The target is nucleoside 2-deoxyribosyltransferase from Planctomycetia.

Target sequence: MRFFLAGIMQGSLAEPRIHDQDYRRRIKQLLAGHFPDAQIYDPLANHAQSIRYDDQLGRQVFFRHNAMCRDVDVLLAFLPEASMGTAIEMWEAYRHGAAVITISPLAHNWTVKFLSHAVYPDIDHFAADLESGRLKERISQVLSGSTRSP

Starting minibinder sequence: GEAEAKAREEYHVAEARFFVEAYKPDKSLSPEEREQLLMIFQQTGAELVPGSPEMQAAVQEFAS

Computed backbone of the complex, before any changes:
């Protein structure tokens, strides 16, 4: 199962924080534990210095990430704050039949509300639902109902 | 301060222009998909930089 870890690194653009790294590590550990065949793409692990990219490299990375979002099984979005880049990645995944799973306190944000198959207010709620098996069942329902073949 | 807030605004506006430039010429998008993108750009832009005429103009360029 192919996962794309979408999300703002710290809710604004240029200042990565220790909590942002810790949440990605926790999520990867949870996914690996519950999806033994998971192939997890983490944009931060591949482009930690992306703020220093020139326009040409930034464009290439943007288009590559959008193409990946069109071809994953699950997009997992972490949205502590609004992000246009993450909203677009969620939209690309959603319209191509991926399961979009969102961790965000922004319950009234239209991207979170309308482009997500499941929404959790924080990582602890996400972890609990994953551990119960309900999230795996939800993901299977979404993927079986999409136009994408297994 | 004010200089930091202005820099954040300019960054978000430039980001919106980049995404509009990427998607406006995309002929594979249906009219429905274009409407969805416009709604995403408008709502996210208003949340990132509330009341910004520059953000509003950047987003509306998608529909022009």
């Amino acid at each position: 199962m192919r996962f794309f870890l979408a999300g703002i690194m710290q809710g604004s653009l240029a200042e990565p924080r220790i909590h942002d790294q810790d949440y990605r590590r926790r999520i990867k550990q949870l996914l690996a534990g519950h999806f033994p065949d998971a192939q997890i793409y983490d944009p931060l692990a591949n482009h930690a210095q992306s703020i220093r990219y020139d326009d040409q490299l930034g464009r290439q990375v943007f288009f590559r990430h959008n193409a990946m979002c069109r071809d994953v099984d699950v997009l997992l979005a972490f949205l502590p704050e609004a992000s246009m880049g993450t909203a677009i990645e969620m939209w690309e995944a959603y319209r191509h039949g991926a399961a979009v799973i969102t961790i965000s306190p922004l319950a009234h944000n239209w991207t979170v509300k309308f482009l997500s198959h499941a929404v959790y207010p924080d990582i602890d709620h996400f972890a609990a639902d994953l551990e119960s098996g309900r999230l795996k069942e939800r993901i299977s329902q979404v993927l079986s109902g999409s136009t994408r073949s297994p | 301060g004010e200089a930091e807030a202005k820099a954040r605004e300019e960054y978000h506006v430039a980001e919106a222009r980049f995404f509009v430039e990427a998607y406006k010429p995309d002929k594979s998008l249906s009219p429905e998909e274009r409407e969805q993108l416009l709604m995403i750009f408008q709502q996210t832009g208003a949340e990132l930089v509330p009341g910004s005429p520059e953000m509003q103009a950047a987003v509306q360029e998608f529909a022009s």

All structures and binding outcomes here are predictions, untested by experiment.

The first step is Gln36Met + Leu37Met + Gln43Ala, predicted to bind far more weakly than its parent, the starting design. On binder helix 2, both methionines still lie against target Trp91, but Gln36's hydrogen bond to it is gone, and Ala43 hardly reaches target Trp110. Binder Glu21 also loses its salt bridge to target Arg59. The blame cannot be divided, and the parent stays.

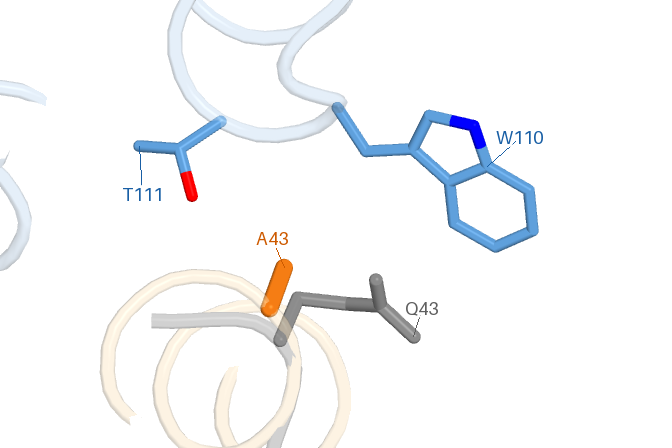
Gln43Ala beside target Trp110 and Thr111, with the old side chain gray, the new one orange and target residues blue. In every panel, a dashed line is a polar contact in that particular model; the text counts only contacts that most of the models share.

With Gln43Asn alone, the binder is expected to hold the target much as the parent does. The shorter amide still rests on target Trp110, suggesting that glutamine's full length is unnecessary. The substitution is not kept.

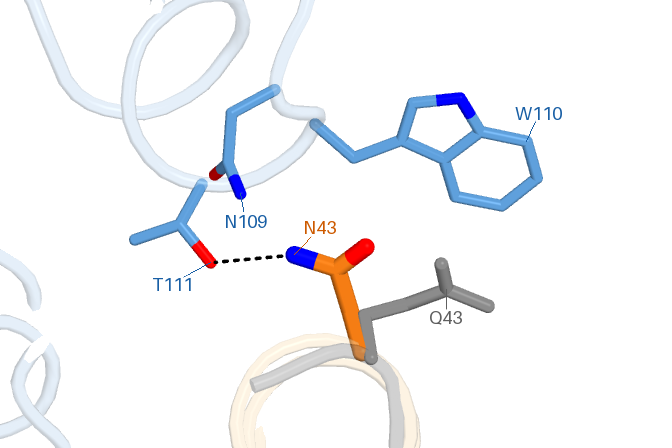
Gln43Asn beside target Asn109, Trp110 and Thr111.

The Glu15Arg + Gln36Asn + Thr44Asp variant shows sharply reduced predicted binding. Arg15, on helix 1, only grazes the target, and Asn36 loses target Trp91. Asp44 trades packing on target Ser83 and Met84 for hydrogen bonds to Asn109 and Thr111, which may not repay the cost of partly burying a charge.

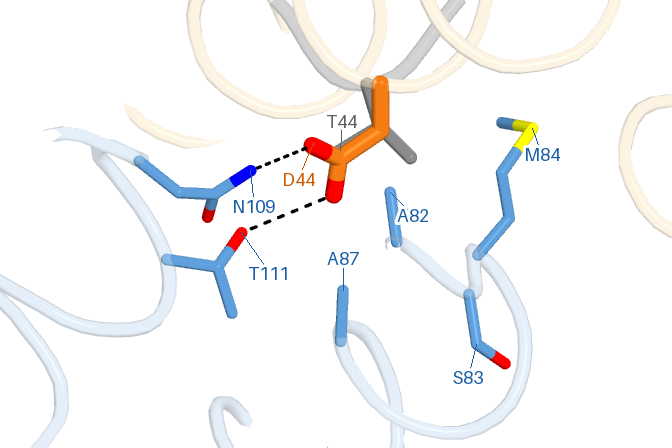
Thr44Asp among target Ser83, Met84, Asn109 and Thr111.

Versus the parent, Glu15Ile + Phe18Trp + Thr44Ile is modelled as the weaker binder. Both isoleucines meet target Met84, and Trp18 adds target Asp55 and Gly58 to its contacts. However, binder Ala16 and Phe19 lose target Met84, and Phe19 also loses target Phe62, so the new bulk may displace existing packing.

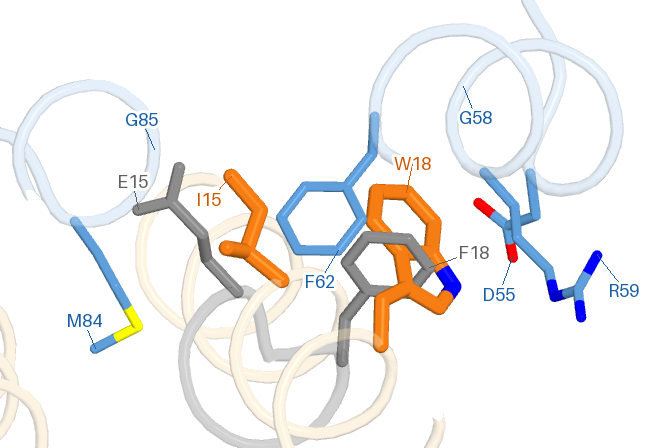
Phe18Trp and Glu15Ile near target Asp55, Arg59, Phe62 and Met84.

Gly45Leu, on helix 2, is predicted to loosen binding greatly. Glycine only skims target Met84, whereas leucine packs against it and binder Ala16 loses its own contact there. The space around this methionine probably cannot take another large side chain.

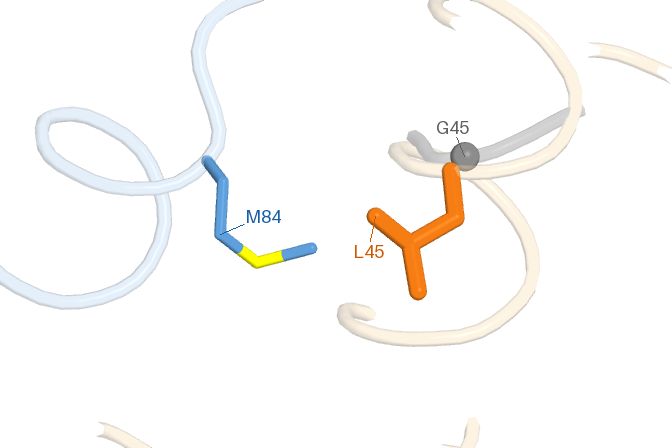
Gly45Leu beside target Met84.

The Ala22Met + Tyr23Phe + Gly45Asn variant shows much lower computed binding. Met22 adds target Phe62 to its contact with Phe63, and Asn45 stays marginal. Phe23 still lies on target Ile88 and Trp91 but, lacking the hydroxyl, loses the hydrogen bonds to target Asn66 and Glu92. That is a plausible cause, though it is not isolated.

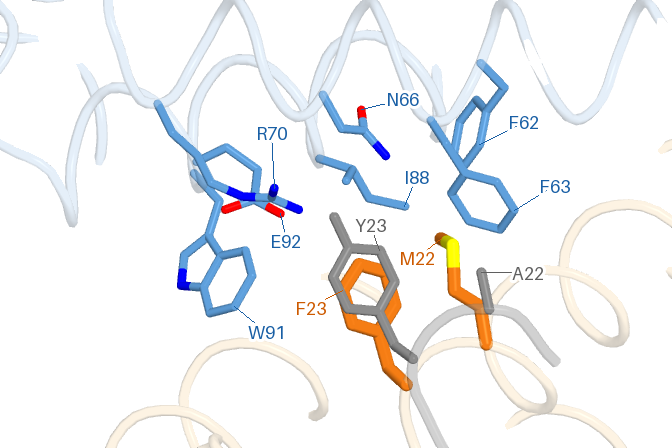
Tyr23Phe and Ala22Met near target Phe63, Asn66, Trp91 and Glu92.

Versus the parent, Ala22Tyr is predicted to be the stronger binder. This helix 1 position keeps its contact with target Phe63 and now reaches target Arg70 with a hydrogen bond. A ring tipped with a hydroxyl seems to suit an aromatic patch with a polar edge. This variant becomes the parent.

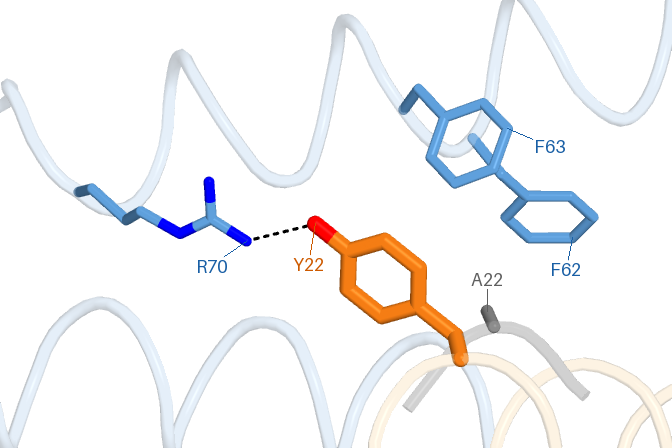
Ala22Tyr beside target Phe62, Phe63 and Arg70.

With Leu29Asn, the binder is expected to hold the target far more loosely. Leu29, in the loop between helices 1 and 2, only brushes target Trp91 and Arg95, while asparagine packs against the first and hydrogen bonds to the second. These contacts do not explain the loss.

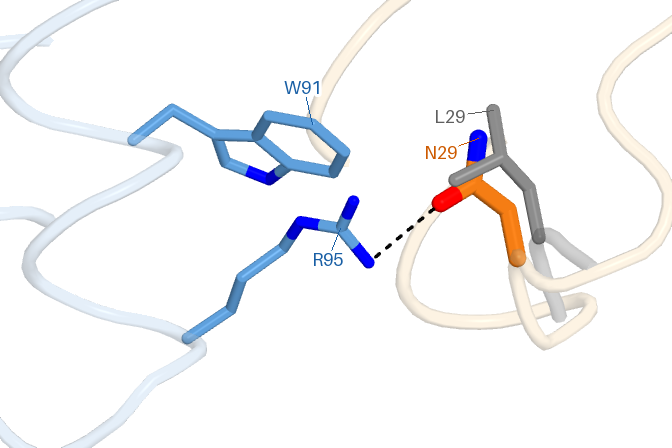
Leu29Asn beside target Trp91 and Arg95.

The Tyr11Asp + Tyr22His + Leu48Met variant shows reduced predicted binding. Position 11 has no stable target contact either way, and Met48 keeps leucine's contacts with target Ala82 and Met84. His22 leaves target Phe63 and Arg70 for Arg59, making it the likeliest contributor.

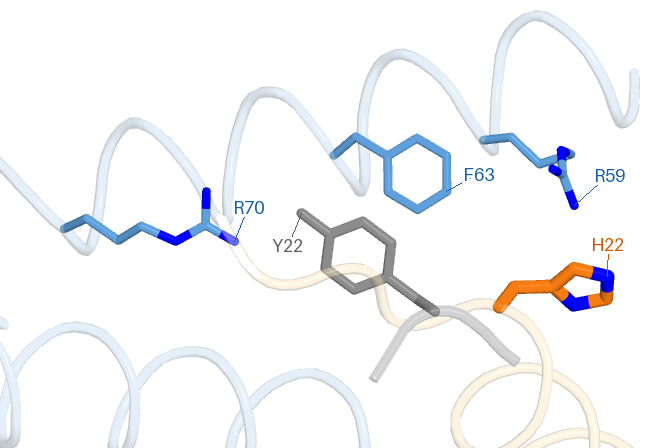
Tyr22His near target Arg59, Phe63 and Arg70.

Against the parent, Glu15Arg + Ala16Pro + Gln43Glu is modelled as a much weaker binder. Position 15 loses a hydrogen bond to the backbone of target Gly85, and position 43 loses one to that of target His108 while keeping Trp110. Pro16 draws away from target Met84 and may distort helix 1, since proline cannot donate a helical hydrogen bond.

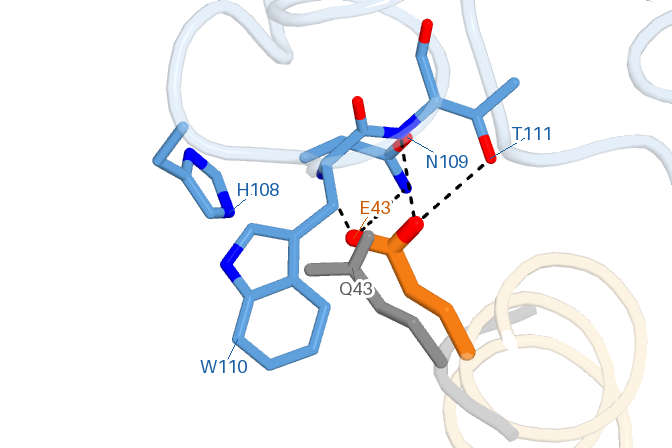
Gln43Glu beside target His108, Asn109 and Trp110.

Leu37Tyr is predicted to loosen binding severely. Leucine lies against target Trp91, but the variant cannot be placed reliably on the target, so its contacts are unknown. Tyrosine may simply be too large here.

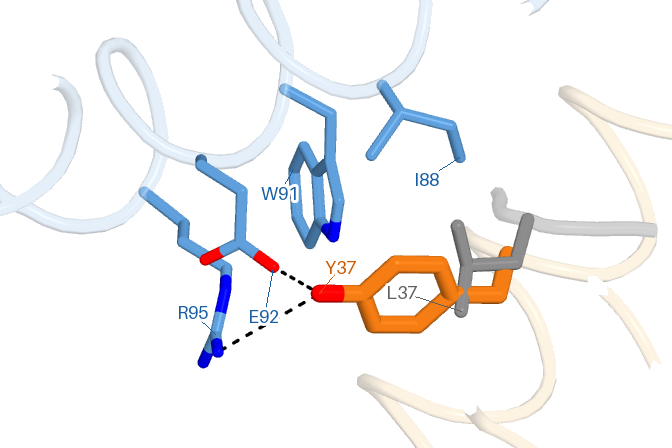
Leu37Tyr with target Ile88, Trp91, Glu92 and Arg95.

The Met39Ile variant shows essentially unchanged computed binding. Both side chains reach target Trp110 from helix 2, so either hydrophobic shape appears to serve. The parent keeps Met39.

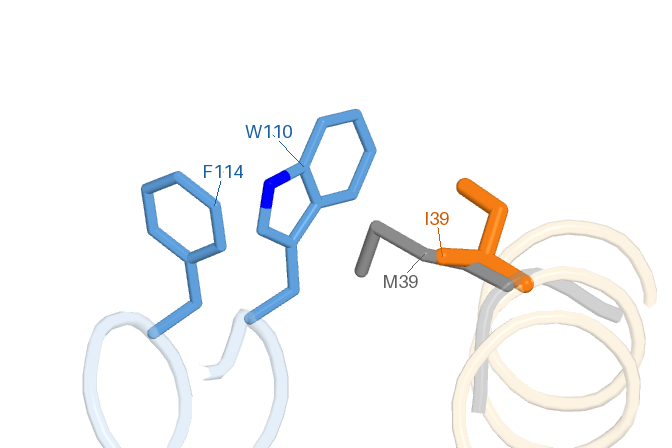
Met39Ile near target Trp110 and Phe114.

Versus the parent, Phe19Trp is predicted to be about as good a binder. The larger ring keeps target Phe62 and Ile88 and exchanges Met84 and Gly85 for Asn66, while binder Gln43 loses its hydrogen bond to the backbone of target Trp110. The changes seem to balance, and Phe19 stays.

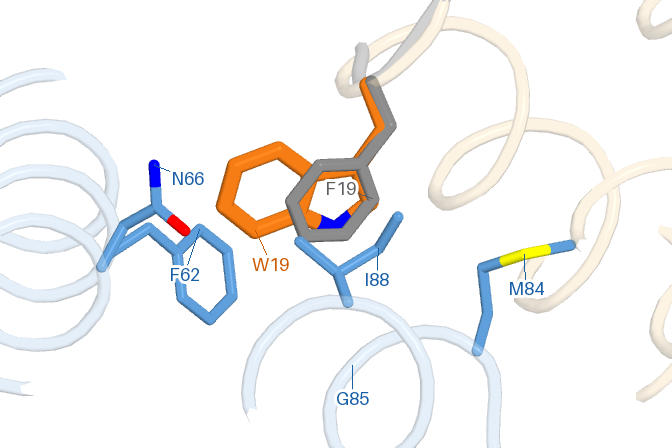
Phe19Trp among target Phe62, Asn66, Met84 and Ile88.

With Tyr11Leu + Tyr23Met + Met39Tyr, binding is expected to be far looser, and no reliable bound arrangement emerges. In the parent, Tyr23 covers target Ile88 and Trp91 and hydrogen bonds to Glu92, while Met39 meets target Trp110. Losing Tyr23 is a reasonable suspect, but the other substitutions may contribute.

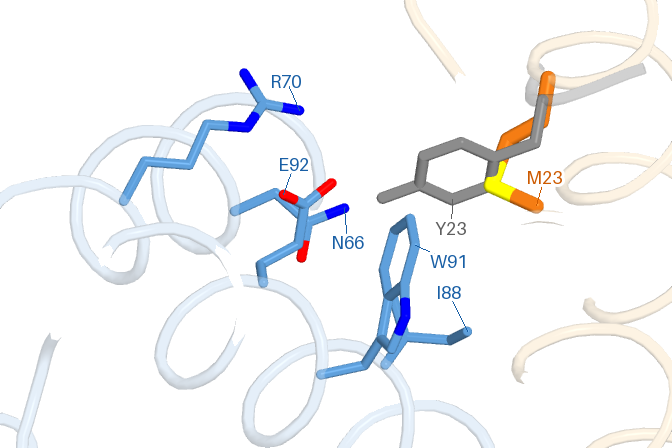
Tyr23Met, laid onto the parent's pose, near target Asn66, Ile88, Trp91 and Glu92.

The Phe18Met variant shows about the same predicted binding. Methionine keeps target Arg59 and Phe62 but gives up Phe63, and binder Leu48 loses target Met84. A ring appears optional at this position, though the parent retains it.

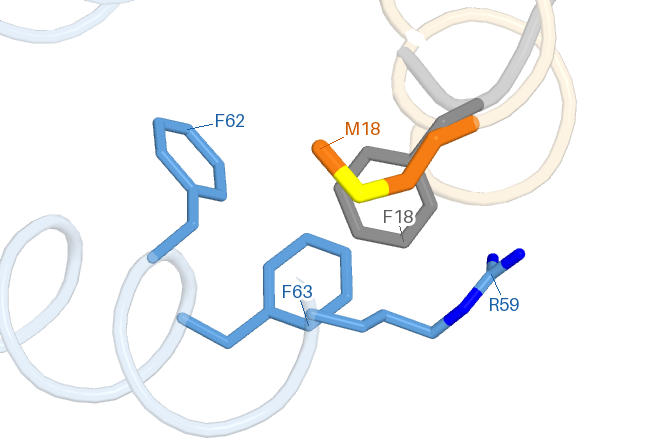
Phe18Met beside target Arg59, Phe62 and Phe63.

Compared with the parent, Glu15Asp is modelled as a roughly equal binder and is not adopted. The shorter acid loses the hydrogen bond to the backbone of target Gly85 and only grazes Met84, which suggests that the bond contributes little.

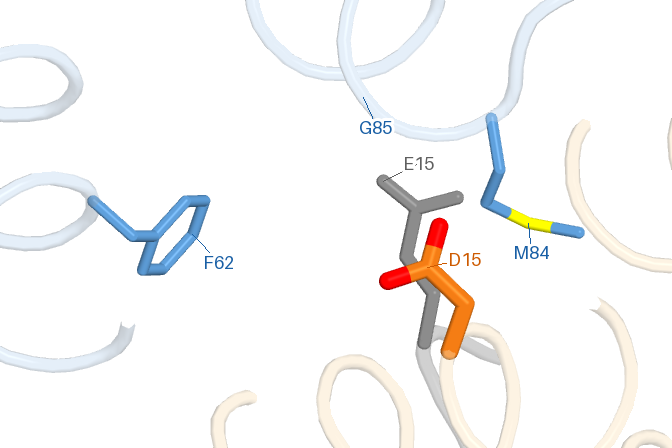
Glu15Asp near target Phe62, Met84 and Gly85.

Gln36Phe is predicted to loosen binding. The ring packs against target Trp91, Phe114 and Leu115 but gives up glutamine's hydrogen bond to Trp91. The methionine and asparagine variants also lack that bond, so it may be worth more than added hydrophobic contact.

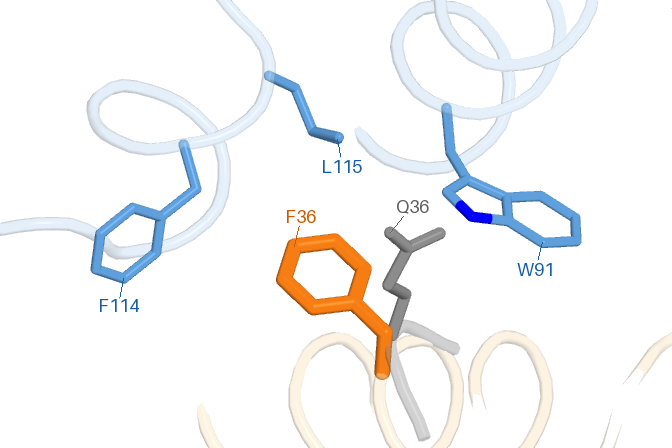
Gln36Phe beside target Trp91, Phe114 and Leu115.

The Glu15Arg + Ile40Val + Gln43Phe variant shows improved predicted binding and is kept. Val40 retains target Trp91 and exchanges Leu115 for Ala87 and Thr111. Phe43 lies on target Trp110, giving up glutamine's hydrogen bonds to the target backbone while its own backbone bonds to target Asn109. Binder Met39 gains target Phe114 and binder Thr44 gains target Ala87, so helix 2 may sit more snugly. Arg15 scarcely meets target Gly85, but no substitution can be credited separately.

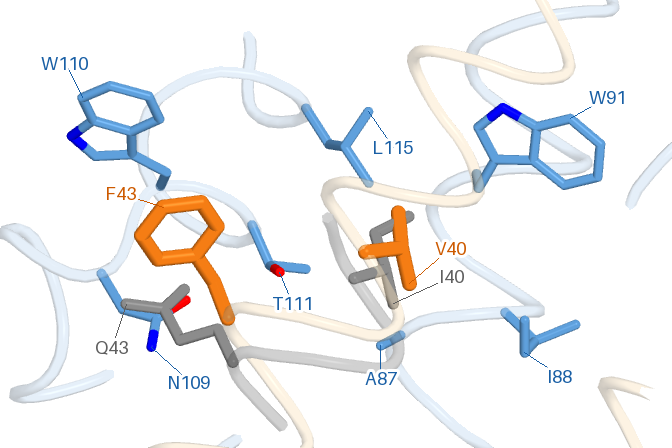
Ile40Val and Gln43Phe among target Ala87, Trp91, Asn109, Trp110 and Thr111.

The best design overall carries Glu15Arg + Ala22Tyr + Ile40Val + Gln43Phe. Its interface is confidently modelled, and it is predicted to bind far better than the start.

Final sequence: GEAEAKAREEYHVARARFFVEYYKPDKSLSPEEREQLLMVFQFTGAELVPGSPEMQAAVQEFAS

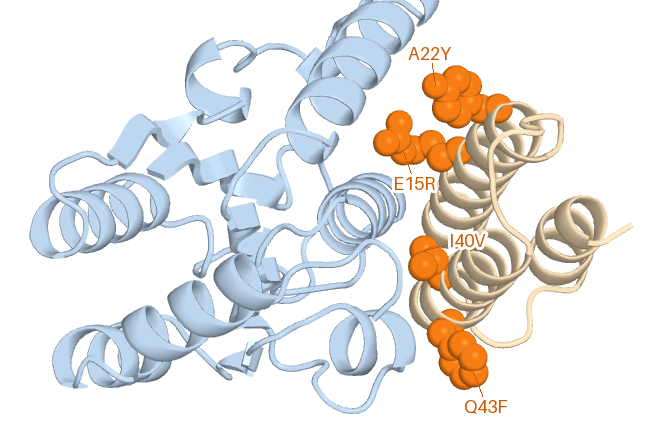
The final complex, with the target pale blue, the binder pale orange and the substituted side chains as orange spheres.

The predictions favor a binder that covers the target's hydrophobic surface with two helices and adds well-placed hydrogen bonds. On helix 1, positions 18 and 19 suit large hydrophobic side chains against target Phe62 and its neighbors, with methionine tolerated at 18 and tryptophan at 19. Tyrosine is favored at 23, where it bonds to target Asn66 and Glu92, and at 22, the only gain traced to a single substitution. In the final model Tyr22 lies on target Phe62 and Phe63 without the Arg70 bond, so its packing may matter more.

On helix 2, the favored arrangement puts Gln36, Leu37 and Val40 around target Trp91, methionine or isoleucine at 39 and phenylalanine at 43 against target Trp110, and Phe41, Thr44 and Leu48 around target Met84. Val40 and Phe43 are supported only together with Arg15. Binder Glu33 and Glu47 add polar links to target Arg95 and Asn109, respectively.

The predictions argue against bulk at binder position 45, tyrosine at 37, phenylalanine at 36 and asparagine at 29. Less directly, they disfavor proline at 16 and replacing Tyr23 or Thr44. Extra contacts alone are a poor guide, since several variants gain them and are still predicted to bind more weakly.